# Fitting an antibody Fv to an archaeal Roadblock/LAMTOR2 domain

A surface that mixes exposed nonpolar side chains with charged loops poses a double problem: a binder must cover the former while replacing the hydrogen bonds that the latter make with water. The target here, a Roadblock/LAMTOR2 domain-containing protein from Archaea, presented such a site. All structures and binding outcomes below were computed, not measured.

Target sequence: MIERGLQDIVALRGVASVLLVEEDGFVVYRTEPEDSDDTLTISKWLEMTRTVEAQATITLVMERGYVVLKPVARRTLMVSCERNVNLGAVRKVLDELDWAA

Starting Fv, numbered sequentially along each chain: VH: EVQLQESGPSLVKPSQTLSLTCSVTGDLVANANWSWIRKFPGNKLEYMGYINQYGTARYHPSLKSRISITRDTSKNQYYLQLNSVTTEDTATYYCASYQLDVWGAGTTVTVSS VL: DIVLTQSPATLSVTPGDSVSLSCRASQSVIFELHWYQQKSHESPRLLIKYISILDSGIPSRFSGSGSGTDFTLSINSVETEDFGMYFCQQTRSFPRTFGGGTKLEIK

Co-folded model of the target and the binder:
């Protein structure tokens, strides 16, 4: 079960939000409240994951932070981070994420 | 080490605007998300809202018509403005990090004639 | 809004006792349930995030458990510095909400 992995990533200092989305953009999990509409942004991020090598992790450098896009089986984790985040720690947790539990 | 300190008036008259400042050291206001919380007499805590690293704020629905959270990145401060206050707004006000793992000392504001 | 109901309202114990504090949510918060301590004349202090993850510097005598709608904060062998208010808080749905608190006091 992926809930344990989600707990580990959301608990990291500097992680502002986490989304887990299906290949078609359906949001399976979200830490932010639901009344935000970011459908177009999610679609663009998913397109980016399709234009790189399969299973590659993408880090987007934003004006005031980062977005890490990690393919996980047939889903994509989208981790929005504050500028001060320890990206190494975020990537390490994402690489060690236990999808079997 | 991140530190937060509230400042502003301790007494505000009904119908006036409550304005508070949170001064941040050890981190840049522009690089993180920041919260305002208040504690009423009787130990009731209310999450008032936050401002994100892009300067966009989100507010508790019951306060939405009269609250404003803003920032000044050049001063490394963020602000709470609460319009049209009543005695029911008497509380201790806290600034805090978005994850609520760092809190200011709190400032008690009394709304009274 | 998600309502968090804490029980008991007050818990009187002797140092060395082990205690459990309850938090019940009006609807599932999945795992997005956090615990805070507030002593007199102090700011709240984060103890536990996401049910069971201790914040940095929090003693191991504190632990959290539960899922969905029912959550427990446990203190193994209460120490004199542990007396004060304890609040649960959820981040599943905006607005974020706090429980009404449990006062832990010396018997």
């Amino acid at each position: 079960m992926i809930e344990r992995g989600l707990q580990d990533i959301v608990a990291l200092r500097g992680v502002a939000s986490v989304l887990l989305v299906e290949e078609d953009g359906f949001v399976v999990y979200r830490t932010e409240p639901e009344d935000s509409d970011d459908t177009l942004t999610i679609s663009k991020w998913l397109e980016m994951t399709r234009t790189v090598e399969a299973q590659a992790t993408i880090t987007l450098v934003m004006e005031r932070g980062y977005v890490v896009l990690k393919p996980v089986a047939r889903r994509t984790l989208m981790v929005s981070c504050e500028r001060n985040v320890n990206l190494g720690a975020v990537r390490k947790v994402l690489d060690e994420l236990d999808w079997a539990a | 080490e991140v530190q937060l300190q509230e400042s502003g008036p301790s007494l505000v008259k009904p119908s006036q605007t409550l304005s508070l400042t949170c001064s941040v050291t050890g981190d840049l206001v522009a690089n993180a998300n920041w919260s305002w919380i208040r504690k009423f007499p009787g130990n009731k805590l209310e999450y008032m809202g936050y401002i994100n690293q892009y300067g966009t704020a989100r507010y508790h629905p019951s306060l939405k018509s009269r609250i404003s959270i803003t920032r000044d990145t050049s001063k490394n401060q963020y602000y709470l403005q609460l319009n049209s206050v009543t005695t029911e707004d008497t509380a201790t006000y806290y600034c805090a990090s978005y994850q609520l793992d760092v809190w200011g000392a709190g400032t008690t504001v009394t709304v009274s004639s | 809004d998600i309502v968090l109901t804490q029980s008991p309202a007050t818990l009187s114990v002797t140092p060395g006792d082990s205690v459990s504090l309850s938090c019940r949510a009006s609807q599932s918060v999945i795992f997005e349930l956090h615990w805070y301590q507030q002593k007199s004349h102090e700011s709240p202090r984060l103890l536990i995030k996401y049910i069971s993850i201790l914040d940095s510097g929090i003693p191991s005598r504190f632990s959290g458990s539960g899922s969905g709608t029912d959550f427990t904060l446990s203190i193994n062998s209460v120490e004199t510095e542990d007396f004060g208010m304890y609040f649960c808080q959820q981040t599943r749905s905006f607005p974020r909400t706090f429980g009404g608190g449990t006062k832990l006091e010396i018997k």

In the starting model, the light chain covered the target's helix from E3 to A11 and the neighboring strand at Y29 and R30. The heavy chain met the target's loops, including R13, E32, D35, R64 and E82 to N84. Each mutant was compared with its parent, the best design up to that point.

1. Light-chain F31->Y had a far lower predicted affinity and was discarded. In the parent, this CDR-L1 phenylalanine nestled against target E3, L6, Q7 and Y29, between helix and strand. The mutant could not be placed reliably on the target. Tyrosine adds only a hydroxyl, so the niche may have lacked room or a polar partner for it.

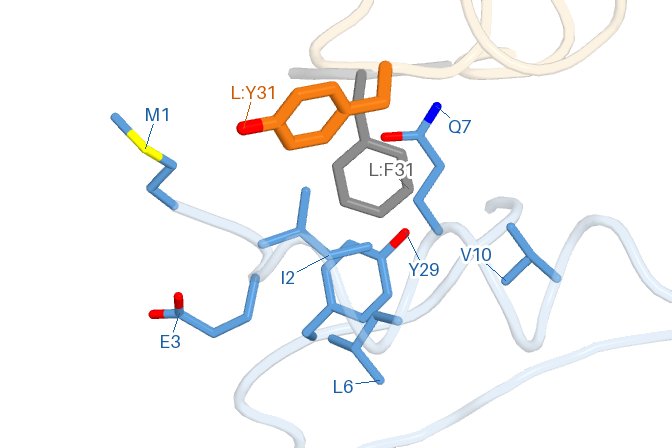
Light-chain F31->Y is shown near target L6, Q7 and Y29, with the old side chain gray, the new one orange and target residues blue. Only one of the repeated predictions is pictured each time, with dashes for its possible hydrogen bonds; the text counts only contacts that most of the models share.

2. Heavy-chain N31->I/R58->W/D101->Y came out far behind in the prediction, with no dependable binding mode. In the parent, N31 hydrogen-bonded to target N84 and the R83 backbone, while R58 and D101 formed salt bridges with target D35 and R13, respectively. Trading complementary charges for bulky rings was plausibly costly, although no single mutation could be blamed.

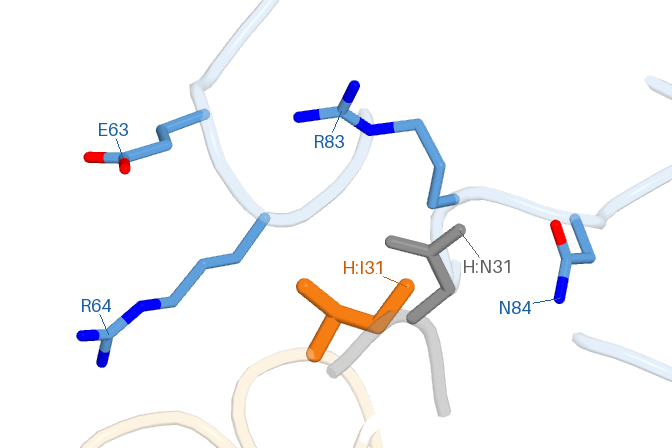
Heavy-chain N31->I is shown beside target R64, R83 and N84.

3. Heavy-chain Y98->F with light-chain F31->D/T91->I was computed to be strongly unfavorable. The mutant's placement was uncertain, but it lacked the CDR-H3 hydroxyl that had bonded to target E32 and carried a carboxylate where a ring had met target L6 and Y29. Either change could have hurt, as could altering light-chain T91, which had made no lasting contact.

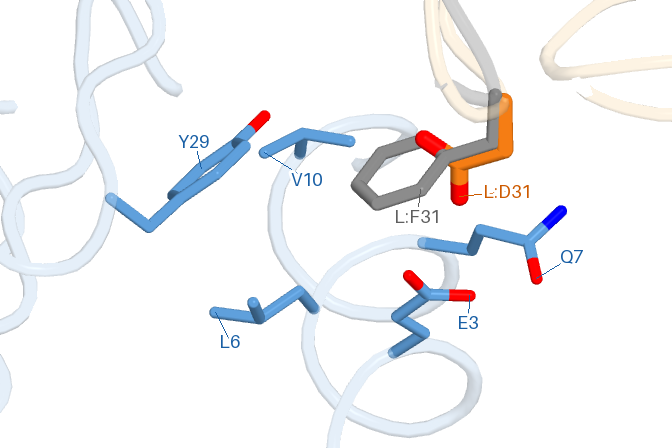
Light-chain F31->D is overlaid on the parent's pose near target L6, Q7 and Y29.

4. Light-chain R92->G was predicted to destabilize the complex and was dropped. The CDR-L3 arginine had hydrogen-bonded to the backbone of target R30, whereas glycine only grazed target P33. Losing that bond, and perhaps loosening the loop, offered a likely explanation.

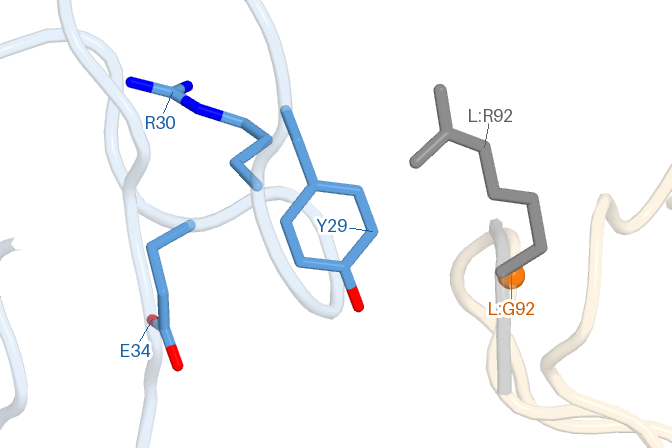
Light-chain R92->G is shown with target Y29, R30 and E34.

5. Heavy-chain L28->S left predicted affinity essentially unchanged, so the parent stayed. This CDR-H1 leucine had merely brushed target N84, and serine made no persistent contact. Apparently there was little to lose here.

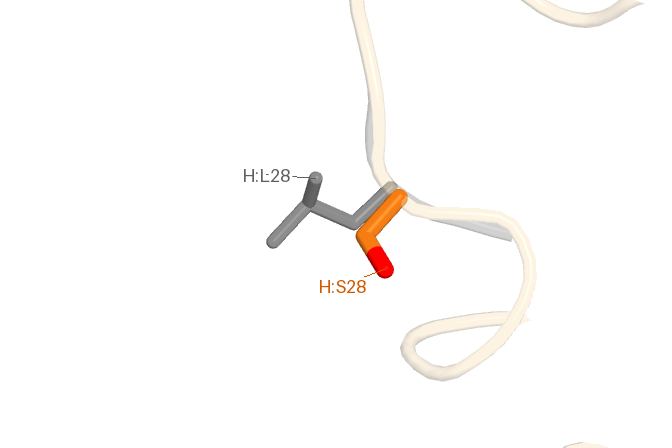
Heavy-chain L28->S is shown with no target residue close enough to draw.

6. Heavy-chain Q53->N/Y54->F/A57->I came out about level in the prediction and was not kept. CDR-H2 positions 53 and 54 still rested against target R64, with N53 adding a bond to its backbone, while position 57 stayed off the interface. The conservative swaps seemed mostly to preserve the existing fit.

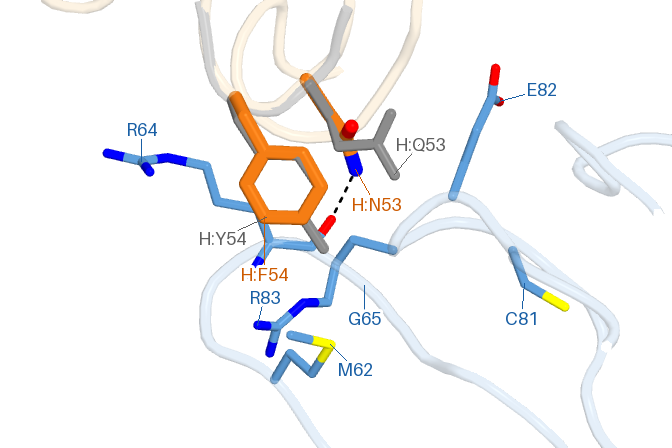
Heavy-chain Q53->N/Y54->F is shown near target R64, E82 and R83.

7. Heavy-chain N31->Y/N52->Y with light-chain Y50->V had a much higher predicted affinity and became the parent. Heavy-chain Y31 kept the backbone bond to target R83 and reached R64, giving up the asparagine's contacts with target N84; heavy-chain Y52 made no consistent contact. In CDR-L2, valine lost a backbone hydrogen bond to target Q7 but lay against Q7, V10 and A11, a helix face plausibly suited to a compact nonpolar group. Heavy-chain N33, Q53 and Q99 also gained hydrogen bonds, though some packing on target R13 was lost. The credit belonged to the combination, since no mutation was tested alone.

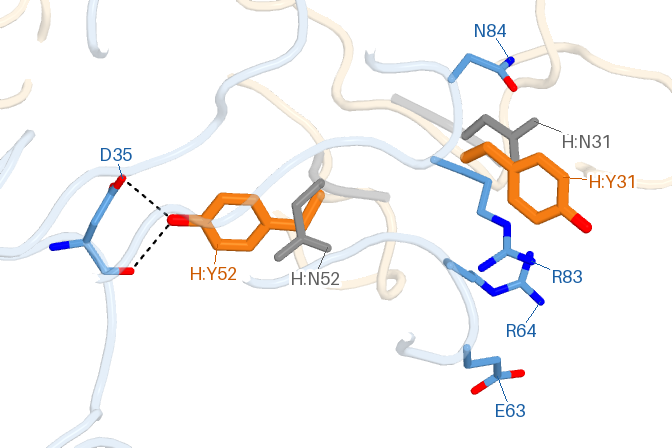
Heavy-chain N31->Y/N52->Y is shown with target D35, R64, R83 and N84.

8. Heavy-chain N33->S/Q99->K with light-chain F94->S fell behind the new parent in the prediction. Heavy-chain S33 held target E82 only through its own backbone. In CDR-H3, Q99 had bonded to the backbone of target L12, G14 and V15, whereas lysine bonded to V10 and V15. An amide both donates and accepts hydrogen bonds, which may have suited this loop better than a pure donor. Light-chain S94 made closer contact with target E32, but the separate effects remained unresolved.

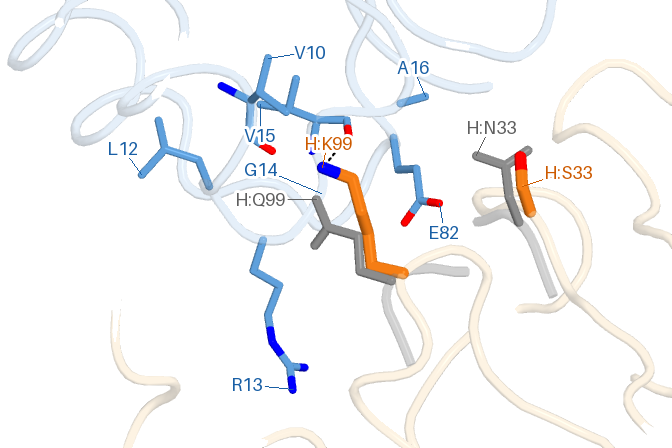
Heavy-chain N33->S/Q99->K is shown with target L12, G14, V15 and E82.

9. Light-chain F31->Y, now on the new parent, was predicted to destabilize the complex severely. Phenylalanine had contacted target L6, Q7, V10 and Y29, and tyrosine again gave no trustworthy arrangement. The repeat suggested that the niche itself disfavored the hydroxyl.

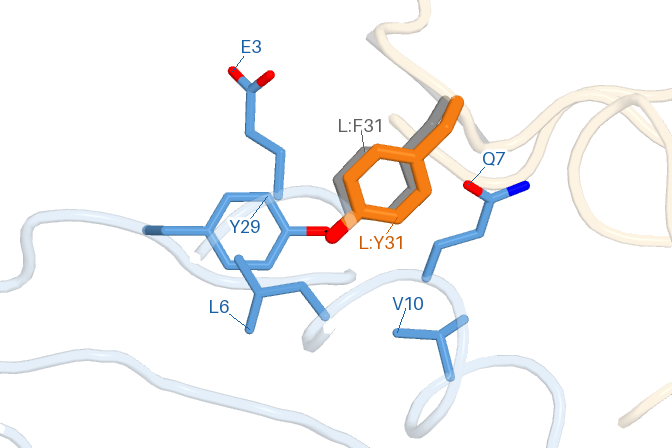
Light-chain F31->Y is shown among target L6, Q7, V10 and Y29.

10. Light-chain I53->Y was computed to be roughly neutral and was not carried forward. The CDR-L2 isoleucine had skimmed target Q7, D8 and A11; tyrosine pressed against them and hydrogen-bonded to D8. Light-chain D55 also gained a salt bridge to target R13. These polar contacts may only have repaid the cost of displacing water.

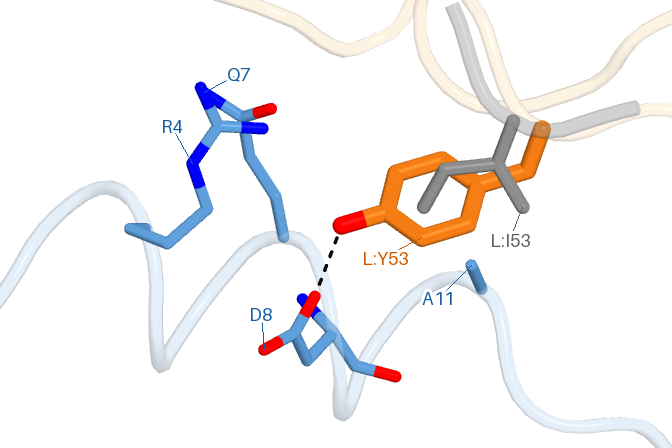
Light-chain I53->Y is shown beside target R4, Q7, D8 and A11.

11. Heavy-chain R58->H/Q99->A with light-chain F31->I sharply lowered predicted affinity, leaving no credible docked structure. The mutations removed the arginine paired with target D35, the amide bonded to the target's L12 to V15 backbone, and the ring beside target Y29. Isoleucine is nonpolar but shaped unlike phenylalanine; its share of the loss could not be isolated.

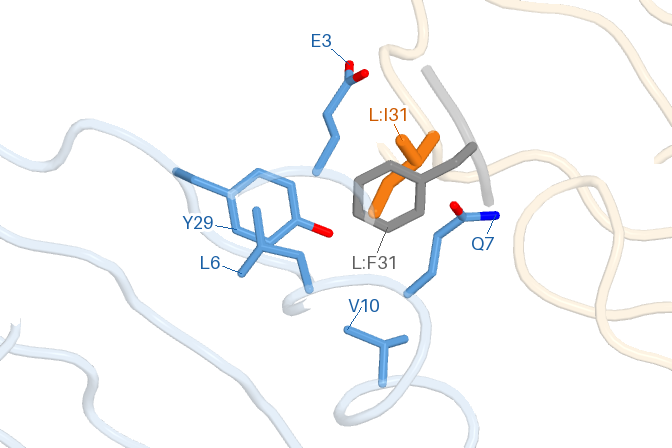
Light-chain F31->I is shown near target L6, Q7, V10 and Y29.

12. Heavy-chain D27->S came out far behind in the prediction and was rejected. Both CDR-H1 side chains hydrogen-bonded to target N84, although light-chain V50 lost touch with target V10 in the mutant. The contacts did not explain so large a drop.

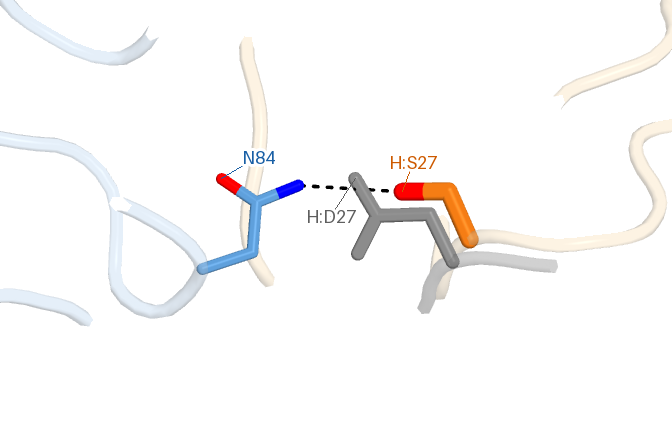
Heavy-chain D27->S is shown next to target N84.

13. Heavy-chain N33->H was predicted to stabilize the complex and was carried forward. In CDR-H1, asparagine's hydrogen bonds with target E82 gave way to histidine packing against it. Heavy-chain Y31 gained a backbone bond to target N84 and heavy-chain Y52 bonded to target E34, while some neighboring contacts with target R64, C81 and E82 disappeared. The ring may have helped by reseating the surrounding loops.

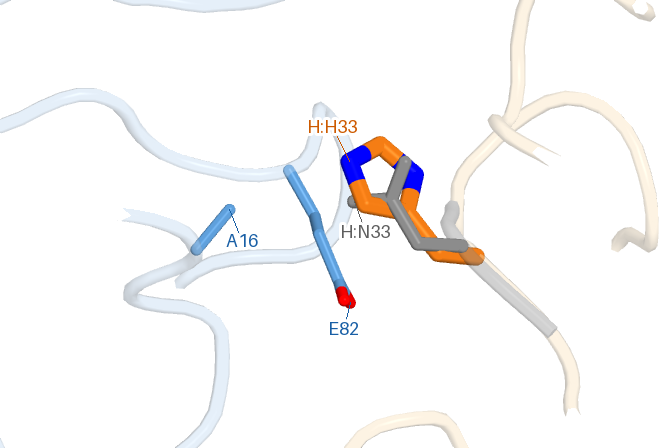
Heavy-chain N33->H is shown with target A16 and E82.

14. Heavy-chain Q53->F made little difference to predicted affinity, and glutamine was retained. Its hydrogen bonds to the backbone of target R64 and R83 were replaced by ring contacts with target R64, G65, E82 and R83. Broader packing apparently balanced the lost polar bonds.

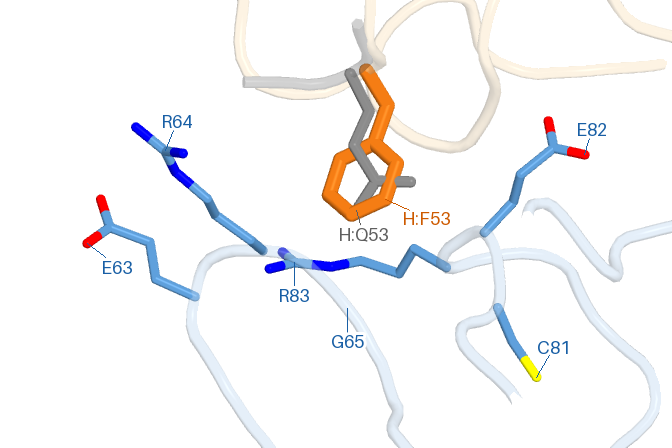
Heavy-chain Q53->F is shown among target R64, G65, E82 and R83.

15. Heavy-chain Y54->E was computed to be favorable and was kept. Tyrosine had simply leaned on target R64; glutamate maintained that contact, added a salt bridge to it and also touched target E63. Heavy-chain Y52 settled against the same arginine. Charge pairing probably supplied something that an aromatic ring at this CDR-H2 position could not.

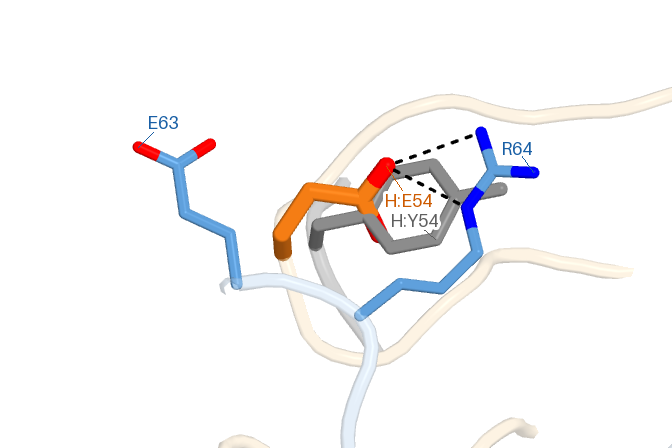
Heavy-chain Y54->E is shown beside target E63 and R64.

The best design combined heavy-chain N31->Y/N33->H/N52->Y/Y54->E with light-chain Y50->V. Its predicted affinity was far higher than that of the starting Fv, and its interface was modelled with confidence.

Final Fv: VH: EVQLQESGPSLVKPSQTLSLTCSVTGDLVAYAHWSWIRKFPGNKLEYMGYIYQEGTARYHPSLKSRISITRDTSKNQYYLQLNSVTTEDTATYYCASYQLDVWGAGTTVTVSS VL: DIVLTQSPATLSVTPGDSVSLSCRASQSVIFELHWYQQKSHESPRLLIKVISILDSGIPSRFSGSGSGTDFTLSINSVETEDFGMYFCQQTRSFPRTFGGGTKLEIK

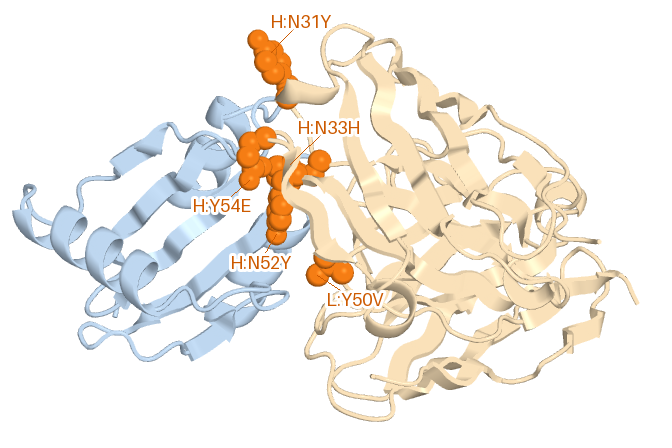
The final complex is shown with the target pale blue, the binder pale orange and side chains that differ from the start as orange spheres.

On the target's helix and adjoining strand, the predictions favored nonpolar side chains: phenylalanine at light-chain 31 and, as part of a combination, valine at light-chain 50. Exposed target backbone suited long hydrogen-bonding side chains, namely light-chain R92 and, on less direct evidence, heavy-chain Q99. Around target R64 and E82 to N84, the preferred heavy chain had aspartate at 27, histidine at 33 and glutamate at 54, alongside the jointly introduced tyrosines at 31 and 52. Heavy-chain R58 and D101 supplied opposite charges for target D35 and R13, though neither was tested alone.

The predictions argued against adding a hydroxyl at light-chain 31, stripping the side chain from light-chain 92, putting serine at heavy-chain 27, or replacing several contact residues with unlike ones without retaining their key bonds. Larger aromatic groups at position 53 of either chain touched more of the target but brought no clear predicted gain.